User: How does a small helical binder grip a surface where greasy side chains sit among charged ones? The target is the glycine cleavage system H protein from Hexacorallia, and the binder is an 82-residue minibinder.

Target sequence: MACIVLRRAAGILPVTLRSAAGNIHKLQAQASRSYSLTRHLLGERKFTKEHEWVSVDNGIATVGVSNYAQEKLGDIVFVQMPEVGDHFDKDTEFGALESVKAASDLFLPLTGKISEINTSLEETPSLVNESPYDNGWIVKMEVENPSELDDLMDEKAYDDFLENIEN

Starting binder: SLMTEEEIRKWIQAIIVTAEKIKAGKAMLPEIIKEFKEAVENNSPEAELLKEEVIQQIGAIKRATNRLAKMIRIFSEKLKQN

The predicted pose of the binder on its target:
Amino acid sequence: MACIVLRRAAGILPVTLRSAAGNIHKLQAQASRSYSLTRHLLGERKFTKEHEWVSVDNGIATVGVSNYAQEKLGDIVFVQMPEVGDHFDKDTEFGALESVKAASDLFLPLTGKISEINTSLEETPSLVNESPYDNGWIVKMEVENPSELDDLMDEKAYDDFLENIEN
Amino acid sequence: SLMTEEEIRKWIQAIIVTAEKIKAGKAMLPEIIKEFKEAVENNSPEAELLKEEVIQQIGAIKRATNRLAKMIRIFSEKLKQN
Repeated sequence: MACIVLRRAAGILPVTLRSAAGNIHKLQAQASRSYSLTRHLLGERKFTKEHEWVSVDNGIATVGVSNYAQEKLGDIVFVQMPEVGDHFDKDTEFGALESVKAASDLFLPLTGKISEINTSLEETPSLVNESPYDNGWIVKMEVENPSELDDLMDEKAYDDFLENIEN
Repeated sequence: SLMTEEEIRKWIQAIIVTAEKIKAGKAMLPEIIKEFKEAVENNSPEAELLKEEVIQQIGAIKRATNRLAKMIRIFSEKLKQN
């Protein structure tokens, strides 16, 4: 049973963010410095196990993918974004990243309605690679249920999570 | 804007990768459905999990197919401007 489920998840799409999340040790030092500056501007970032991040300010969440995620995907060619006004339940697919190596669905970390999409990604999808925590954000959304943040990892827990999937 | 030769290659590679994964997913779908049907016939406790897997696999194929069509449209439009 478990082997069949794992084989199917790996076989239908290269959801590499989930299955390939094991090789992060090469990245850690440089990313820490950037995080500090961004946190002062966007609030504290929280992370999913699927390597999405969210930062909430006055009930509006900004959502993107982690530096680990963009490195595992390689060069992003196309970003599928939802429409403003679309509503999603937590952990449902809201978009996708298409790269030279893989295609990956994006899952919304919180329940709510999309209030903004990053239209710069239509012309410059590489912003996801170059600036995952800053200019490479993907959507902004209205937070319906703030308590869902309690299920997410802070930066320290996410760093520990990344180290554990290495081992 | 104008694409470089390298950007064109990256687009083509991403389209090929996505198309290949859709093809693989469609090829796997009958096997997954058969396992679900067998679990239902046998009153297996795994039937509900397999049902969810079928639904998720169909959804993933549909989303990827829609994305591929959109990627091809956008790439074609960019080529016309190049």

Model: It has to cover the nonpolar patches while leaving charged groups either paired or in water. Here the binder's first and second helices face the target's strands, nearby loops and N-terminal segment. All structures and changes in binding discussed here are computed, not measured.

User: Binder W11 rests against target V77 and F78, and I32 against target R8, both from the first helix. Is predicted binding preserved, improved or reduced by W11R/I32L?

Model: Greatly reduced, with no reliable placement of the binder. Trading an aromatic ring for a charge beside nonpolar residues is a plausible cause, but the two changes are not separated.

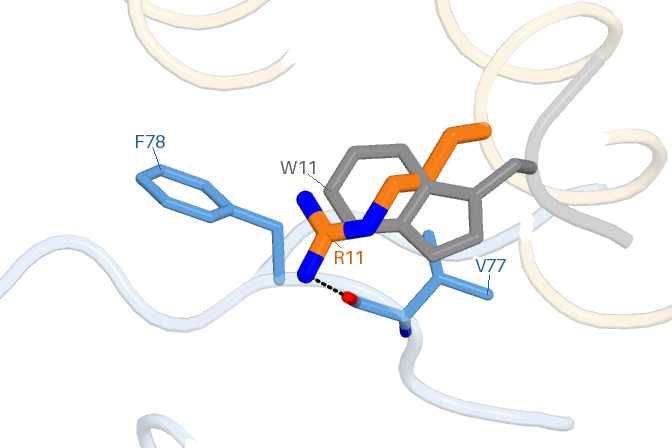
W11R beside target V77 and F78, with the old side chain gray, the new one orange and target residues blue. Throughout, dashed lines are the polar contacts of just the one model drawn; the text follows the consensus of the predictions, so the two can differ.

User: Binder E35, in the first helix, forms a salt bridge with target R8. Is binding predicted to be better with E35Q?

Model: No, about the same, so it is not kept. The neutral glutamine finds no lasting partner, while binder K21 gains a hydrogen bond to the backbone of target A103 and a few contacts elsewhere lapse. The salt bridge seems dispensable.

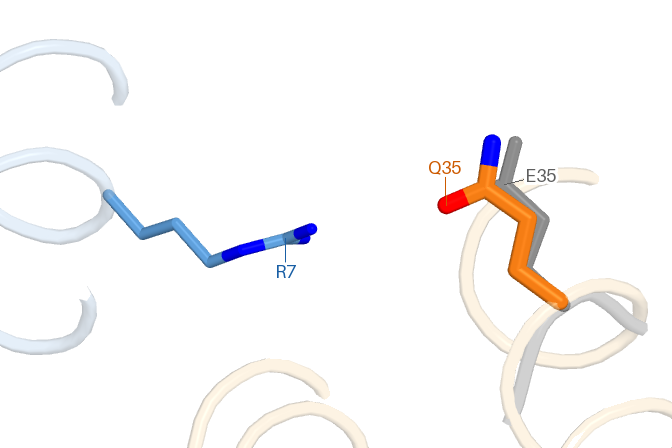
E35Q near target R7, with the old binder laid onto the new pose.

User: Back to binder W11, on target V77 and F78, and I32, on target R8. Is W11V/I32W predicted to bind more strongly than the running best?

Model: No, far more weakly, and its docking is uncertain. Valine may cover too little of the patch, or the new tryptophan may crowd its neighbors. Both candidates lacking W11 fare badly, but both also alter I32.

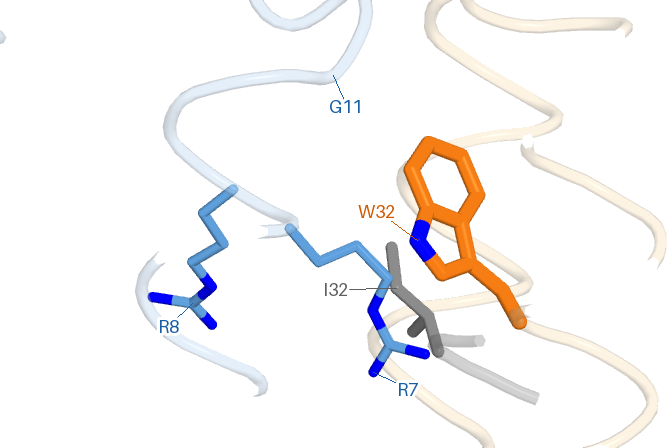
I32W with target R7, R8 and G11.

User: Binder V17, in the first helix, touches target loop residue K101 and adjacent A102. Would V17I leave predicted binding unaffected?

Model: No, it drops sharply, and no dependable complex emerges. Isoleucine adds just one carbon, so the fit may be tight in this design, though the contacts do not explain so large a loss.

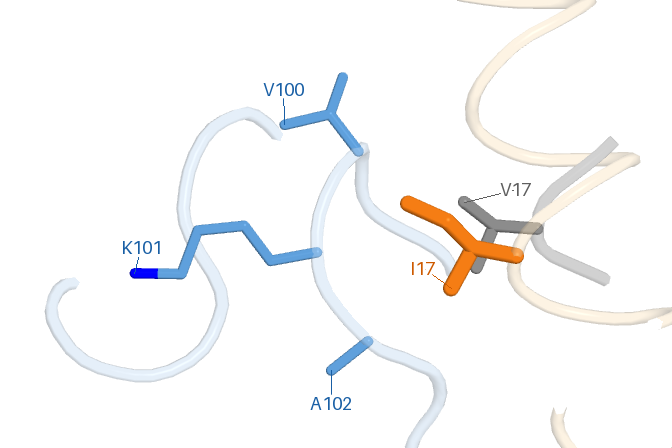
V17I with target V100, K101 and A102.

User: Binder A14, also in the first helix, sits against target V77. What happens to predicted affinity with A14L?

Model: It falls steeply, leaving the binding mode unresolved. Alanine probably lets the helix lie close to the target strand, where leucine would lack room.

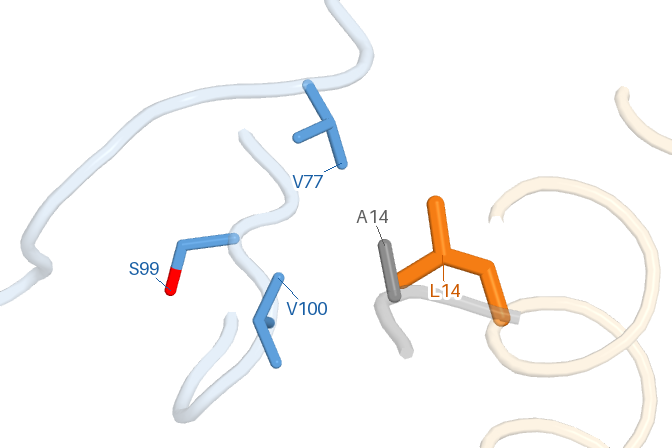
A14L with target V77, S99 and V100.

User: Binder E46, in the second helix, touches target M1. Does predicted binding go down after E46L?

Model: No, it stays level, and the change is not kept. Leucine still touches target M1. Chain ends are often mobile, which may be why a greasier partner gains nothing.

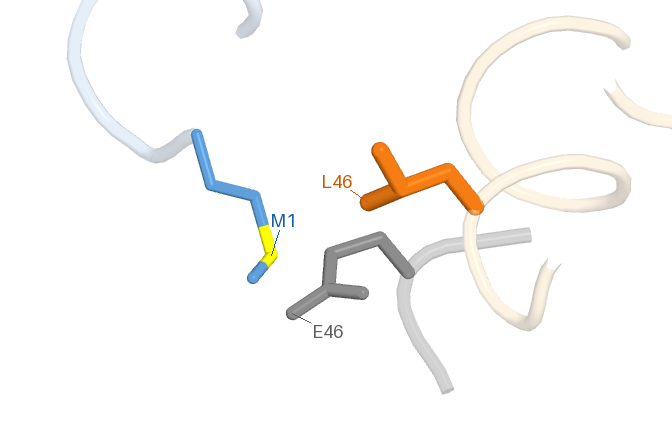
E46L beside target M1.

User: Binder G25, in the first helix, grazes target G11 and I12. R63, in the second, forms salt bridges with target E93 and D105. How does G25Y/R63Y affect predicted binding?

Model: It is reduced, and the pose becomes uncertain. Tyrosine cannot replace arginine's charge beside those acids, though added bulk at binder position 25 could also contribute.

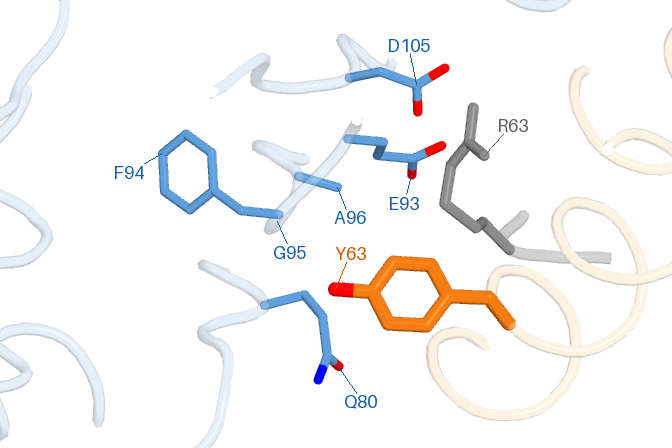
R63Y with target Q80, E93 and D105 among the surrounding residues.

User: Binder R67, in the second helix, touches target Q80, A96 and E98, and forms salt bridges with E98 and D105. Does the model favor R67T?

Model: Yes, predicted binding is far better, and this becomes the running best. Threonine nestles against target F78 and E98. The arginine's salt bridges go, as does the one from binder R63 to target D105. A compact residue may let the helix settle against the strands, outweighing the lost charge pairs.

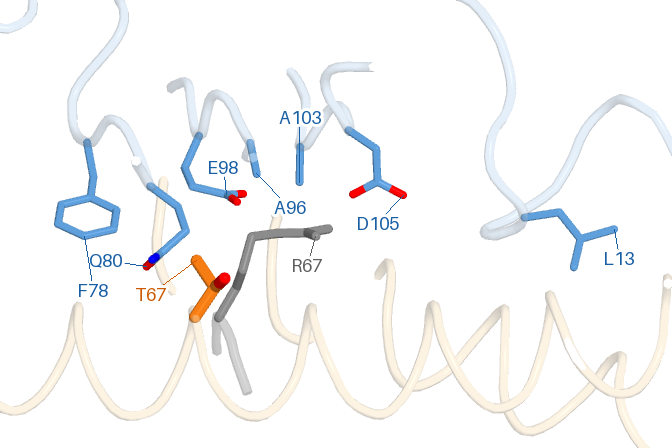
R67T with target F78, Q80, E98 and D105 among its neighbors.

User: In that design's first helix, V17 touches target K101 and A102, and T18 hydrogen-bonds to target E98. Is V17I/T18L a stronger predicted binder?

Model: Yes, stronger, and both changes are carried forward. The pose shifts, binder I17 reaches target V100 as well as K101 and A102, and L18 lies against target E98. Broader nonpolar contact probably helps. V17I alone fares badly in the starting design, so its effect seems to depend on context, perhaps L18, T67 or both.

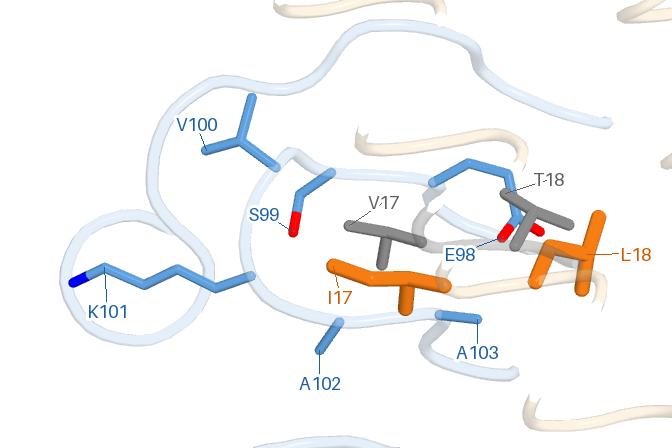
V17I/T18L with target residues E98 through A103.

User: Binder L18 now touches target E98, and M28, in the same helix, touches target L6. Is predicted binding indifferent to L18Q/M28L?

Model: No, it drops heavily, with no trustworthy pose. Glutamine makes a nonpolar contact polar, and branched leucine may fit less readily than flexible methionine. Either could be responsible.

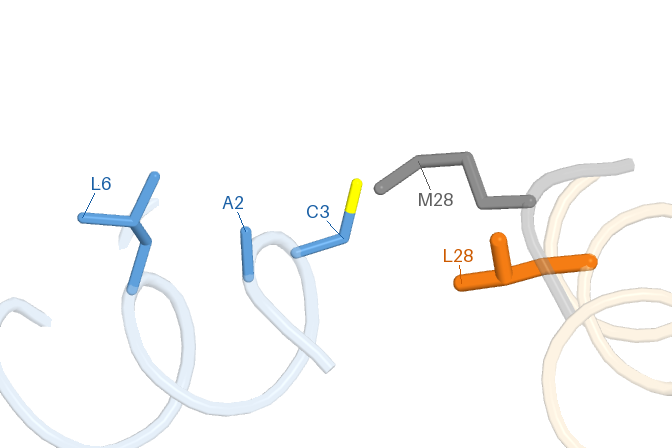
M28L with target A2, C3 and L6.

User: Binder K10, in the first helix, forms a salt bridge with target D75 and touches V100. T67 meets target F78 and E98. What does K10R/T67V do to predicted affinity?

Model: It falls a long way, and the binder finds no convincing position. Arginine keeps the charge with a broader tip, while valine keeps the shape without the hydroxyl. The contacts do not reveal which matters.

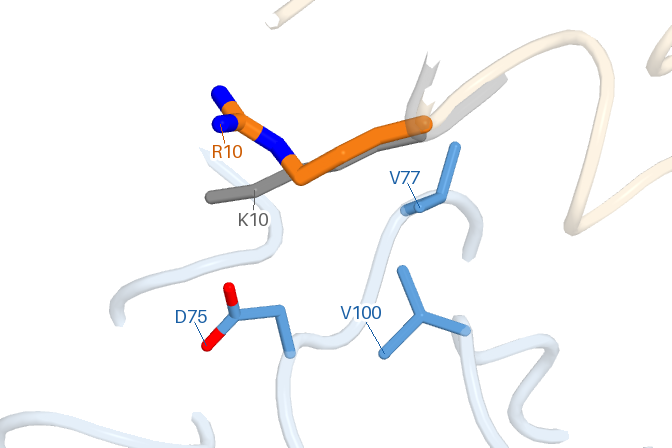
K10R with target D75, V77 and V100, the variant laid onto the earlier design's pose.

User: Binder R63 still forms a salt bridge with target E93. Does R63L lower predicted binding?

Model: Yes, greatly, and the docking is unresolved. This change stands alone and, together with the earlier candidate containing R63Y, suggests that this acidic spot favors a long, positive partner.

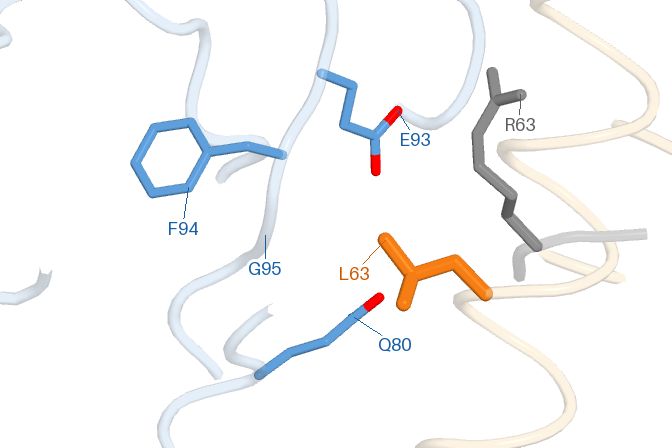
R63L with target Q80, E93, F94 and G95.

User: Binder A14 touches target V77, while E53, in the second helix, has no persistent partner. Is predicted binding preserved, improved or reduced with A14P/E53D?

Model: Much reduced, with no credible pose. Proline lacks the backbone hydrogen that a helix needs and could distort it at the interface. Aspartate also suits helices less than glutamate, so the cause is not isolated.

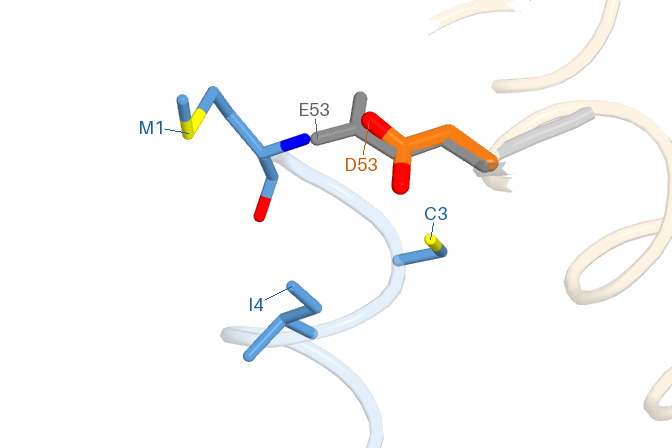
E53D with target M1, C3 and I4, the variant laid onto the earlier design's pose.

User: Binder L18 rests against target E98. Is predicted binding better with L18F?

Model: No, far worse, and the complex is poorly defined. Phenylalanine is also nonpolar, so its larger, rigid ring is the likely difficulty.

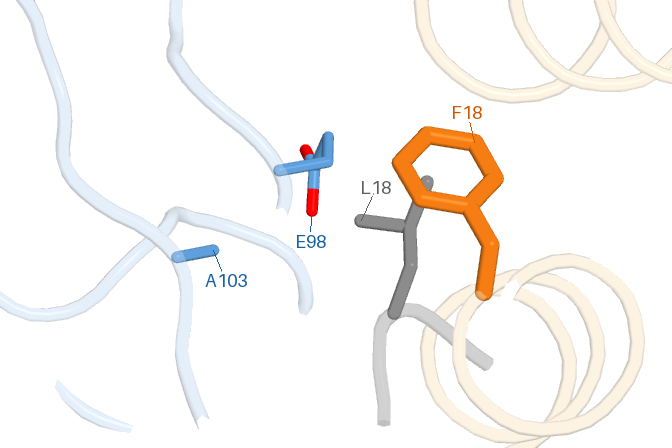
L18F with target E98 and A103.

User: Binder G25 has no regular target contact in the running best. Does G25Y alone give a stronger predicted binder?

Model: No, an equivalent one, and it is not kept. The pose shifts, tyrosine just brushes target D105, and binder E53 gains a salt bridge with target R8. This tolerance points toward R63Y as the trouble in the earlier pair, although the background differs.

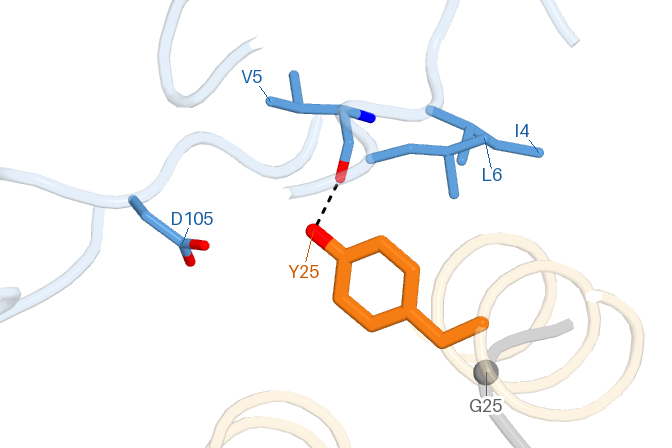
G25Y with target I4, V5, L6 and D105.

User: Binder I17 lies against target V100, K101 and A102. Would predicted binding be unaffected by I17W?

Model: No, it drops steeply, and no clear binding mode remains. Tryptophan is probably too large for a spot that accepts valine or, in the right setting, isoleucine.

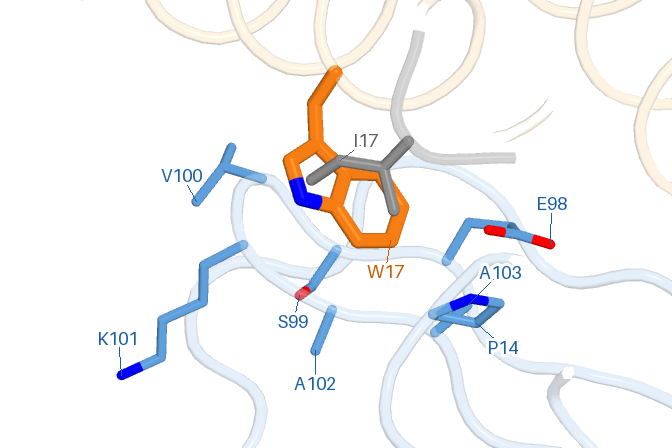
I17W with target V100, K101 and A102 among the nearby residues.

User: Binder Q13, in the first helix, touches target V100, and Q57, in the second, touches target C3. What happens to predicted affinity with Q13I/Q57E?

Model: It rises, and both changes join the running best. The pose shifts, with binder I13 against target V100 and binder L18 now reaching target A103. Binder E57 touches target V5 and hydrogen-bonds to its backbone. Isoleucine plausibly suits the valine, and a carboxylate accepts backbone hydrogen bonds well, but neither change can be credited alone.

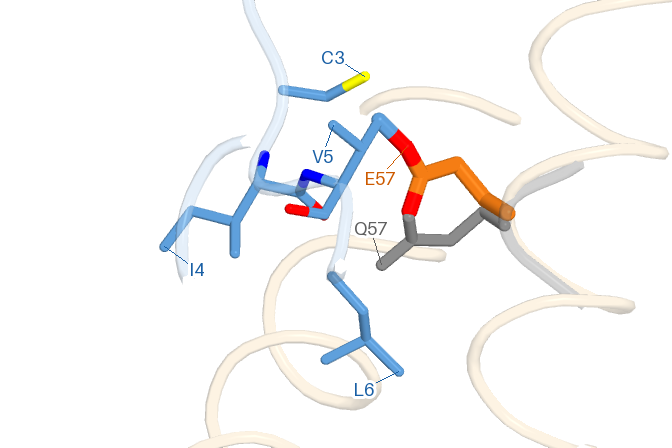
Q57E with target C3, I4, V5 and L6.

User: Binder K21, in the first helix, touches target L6, A10 and A103, hydrogen-bonds to the A103 backbone and forms a salt bridge with D105. E57 holds the backbone of target V5. Does predicted binding go down with K21L/E57Y?

Model: Yes, a great deal, with no reliable pose. Leucine cannot make lysine's polar bonds, and tyrosine replaces the carboxylate with a bulky ring. Either loss, or both, could account for it.

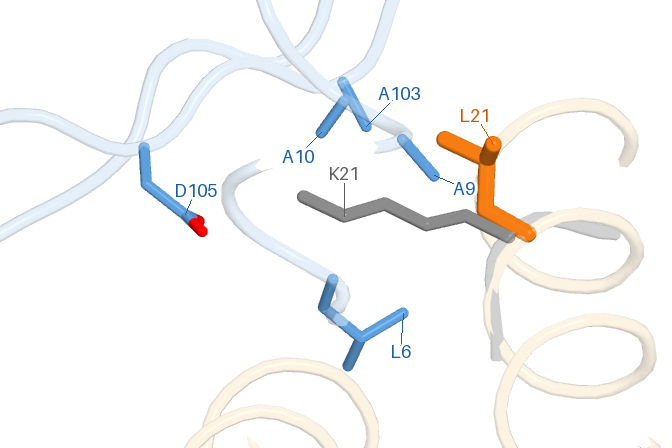
K21L with target L6, A9, A10, A103 and D105, the variant laid onto the earlier design's pose.

User: Which design comes out best overall?

Model: The one carrying Q13I/V17I/T18L/Q57E/R67T. It is predicted to bind far better than the start, with a confidently modelled interface.

Final binder: SLMTEEEIRKWIIAIIILAEKIKAGKAMLPEIIKEFKEAVENNSPEAELLKEEVIQEIGAIKRATNTLAKMIRIFSEKLKQN

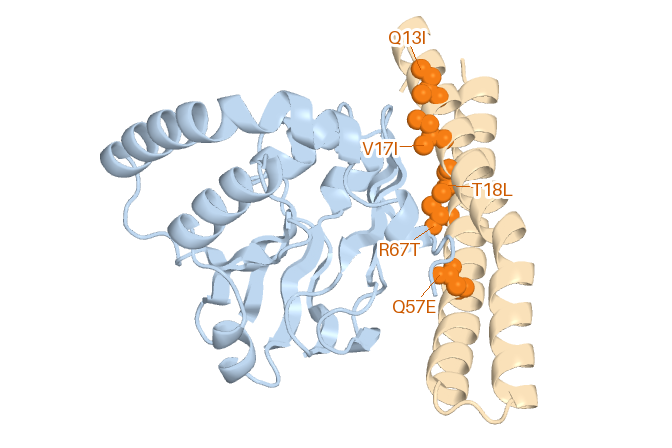
The final complex, with the target pale blue, the binder pale orange and side chains that differ from the start as orange spheres.

User: What does this target want from a binder?

Model: The predictions favor a closely fitted nonpolar face on the first helix: W11 and a small A14 against target V77, with medium-sized I13, I17 and L18 along target E98 to A103. On the second helix they favor compact threonine over arginine at position 67, the clearest single gain. It shares target F78 with binder K70, M71 and I74, which are not varied.

Around this core, the favored design pairs binder R63 with target E93, K10 with target D75, K21 with target D105 and E57 with the backbone of target V5. Only R63 is changed alone, so the evidence for the others, as for W11 and I13, is less direct. Binder positions 25, 35 and 46 tolerate the changes tried without predicted gain.

The predictions argue against extra bulk or proline at binder position 14, aromatic rings at 17 and 18, and removing the positive charge at 63. They also suggest judging each side chain in its setting, since a salt bridge can be worth giving up and the same isoleucine can appear in both a losing and a winning candidate.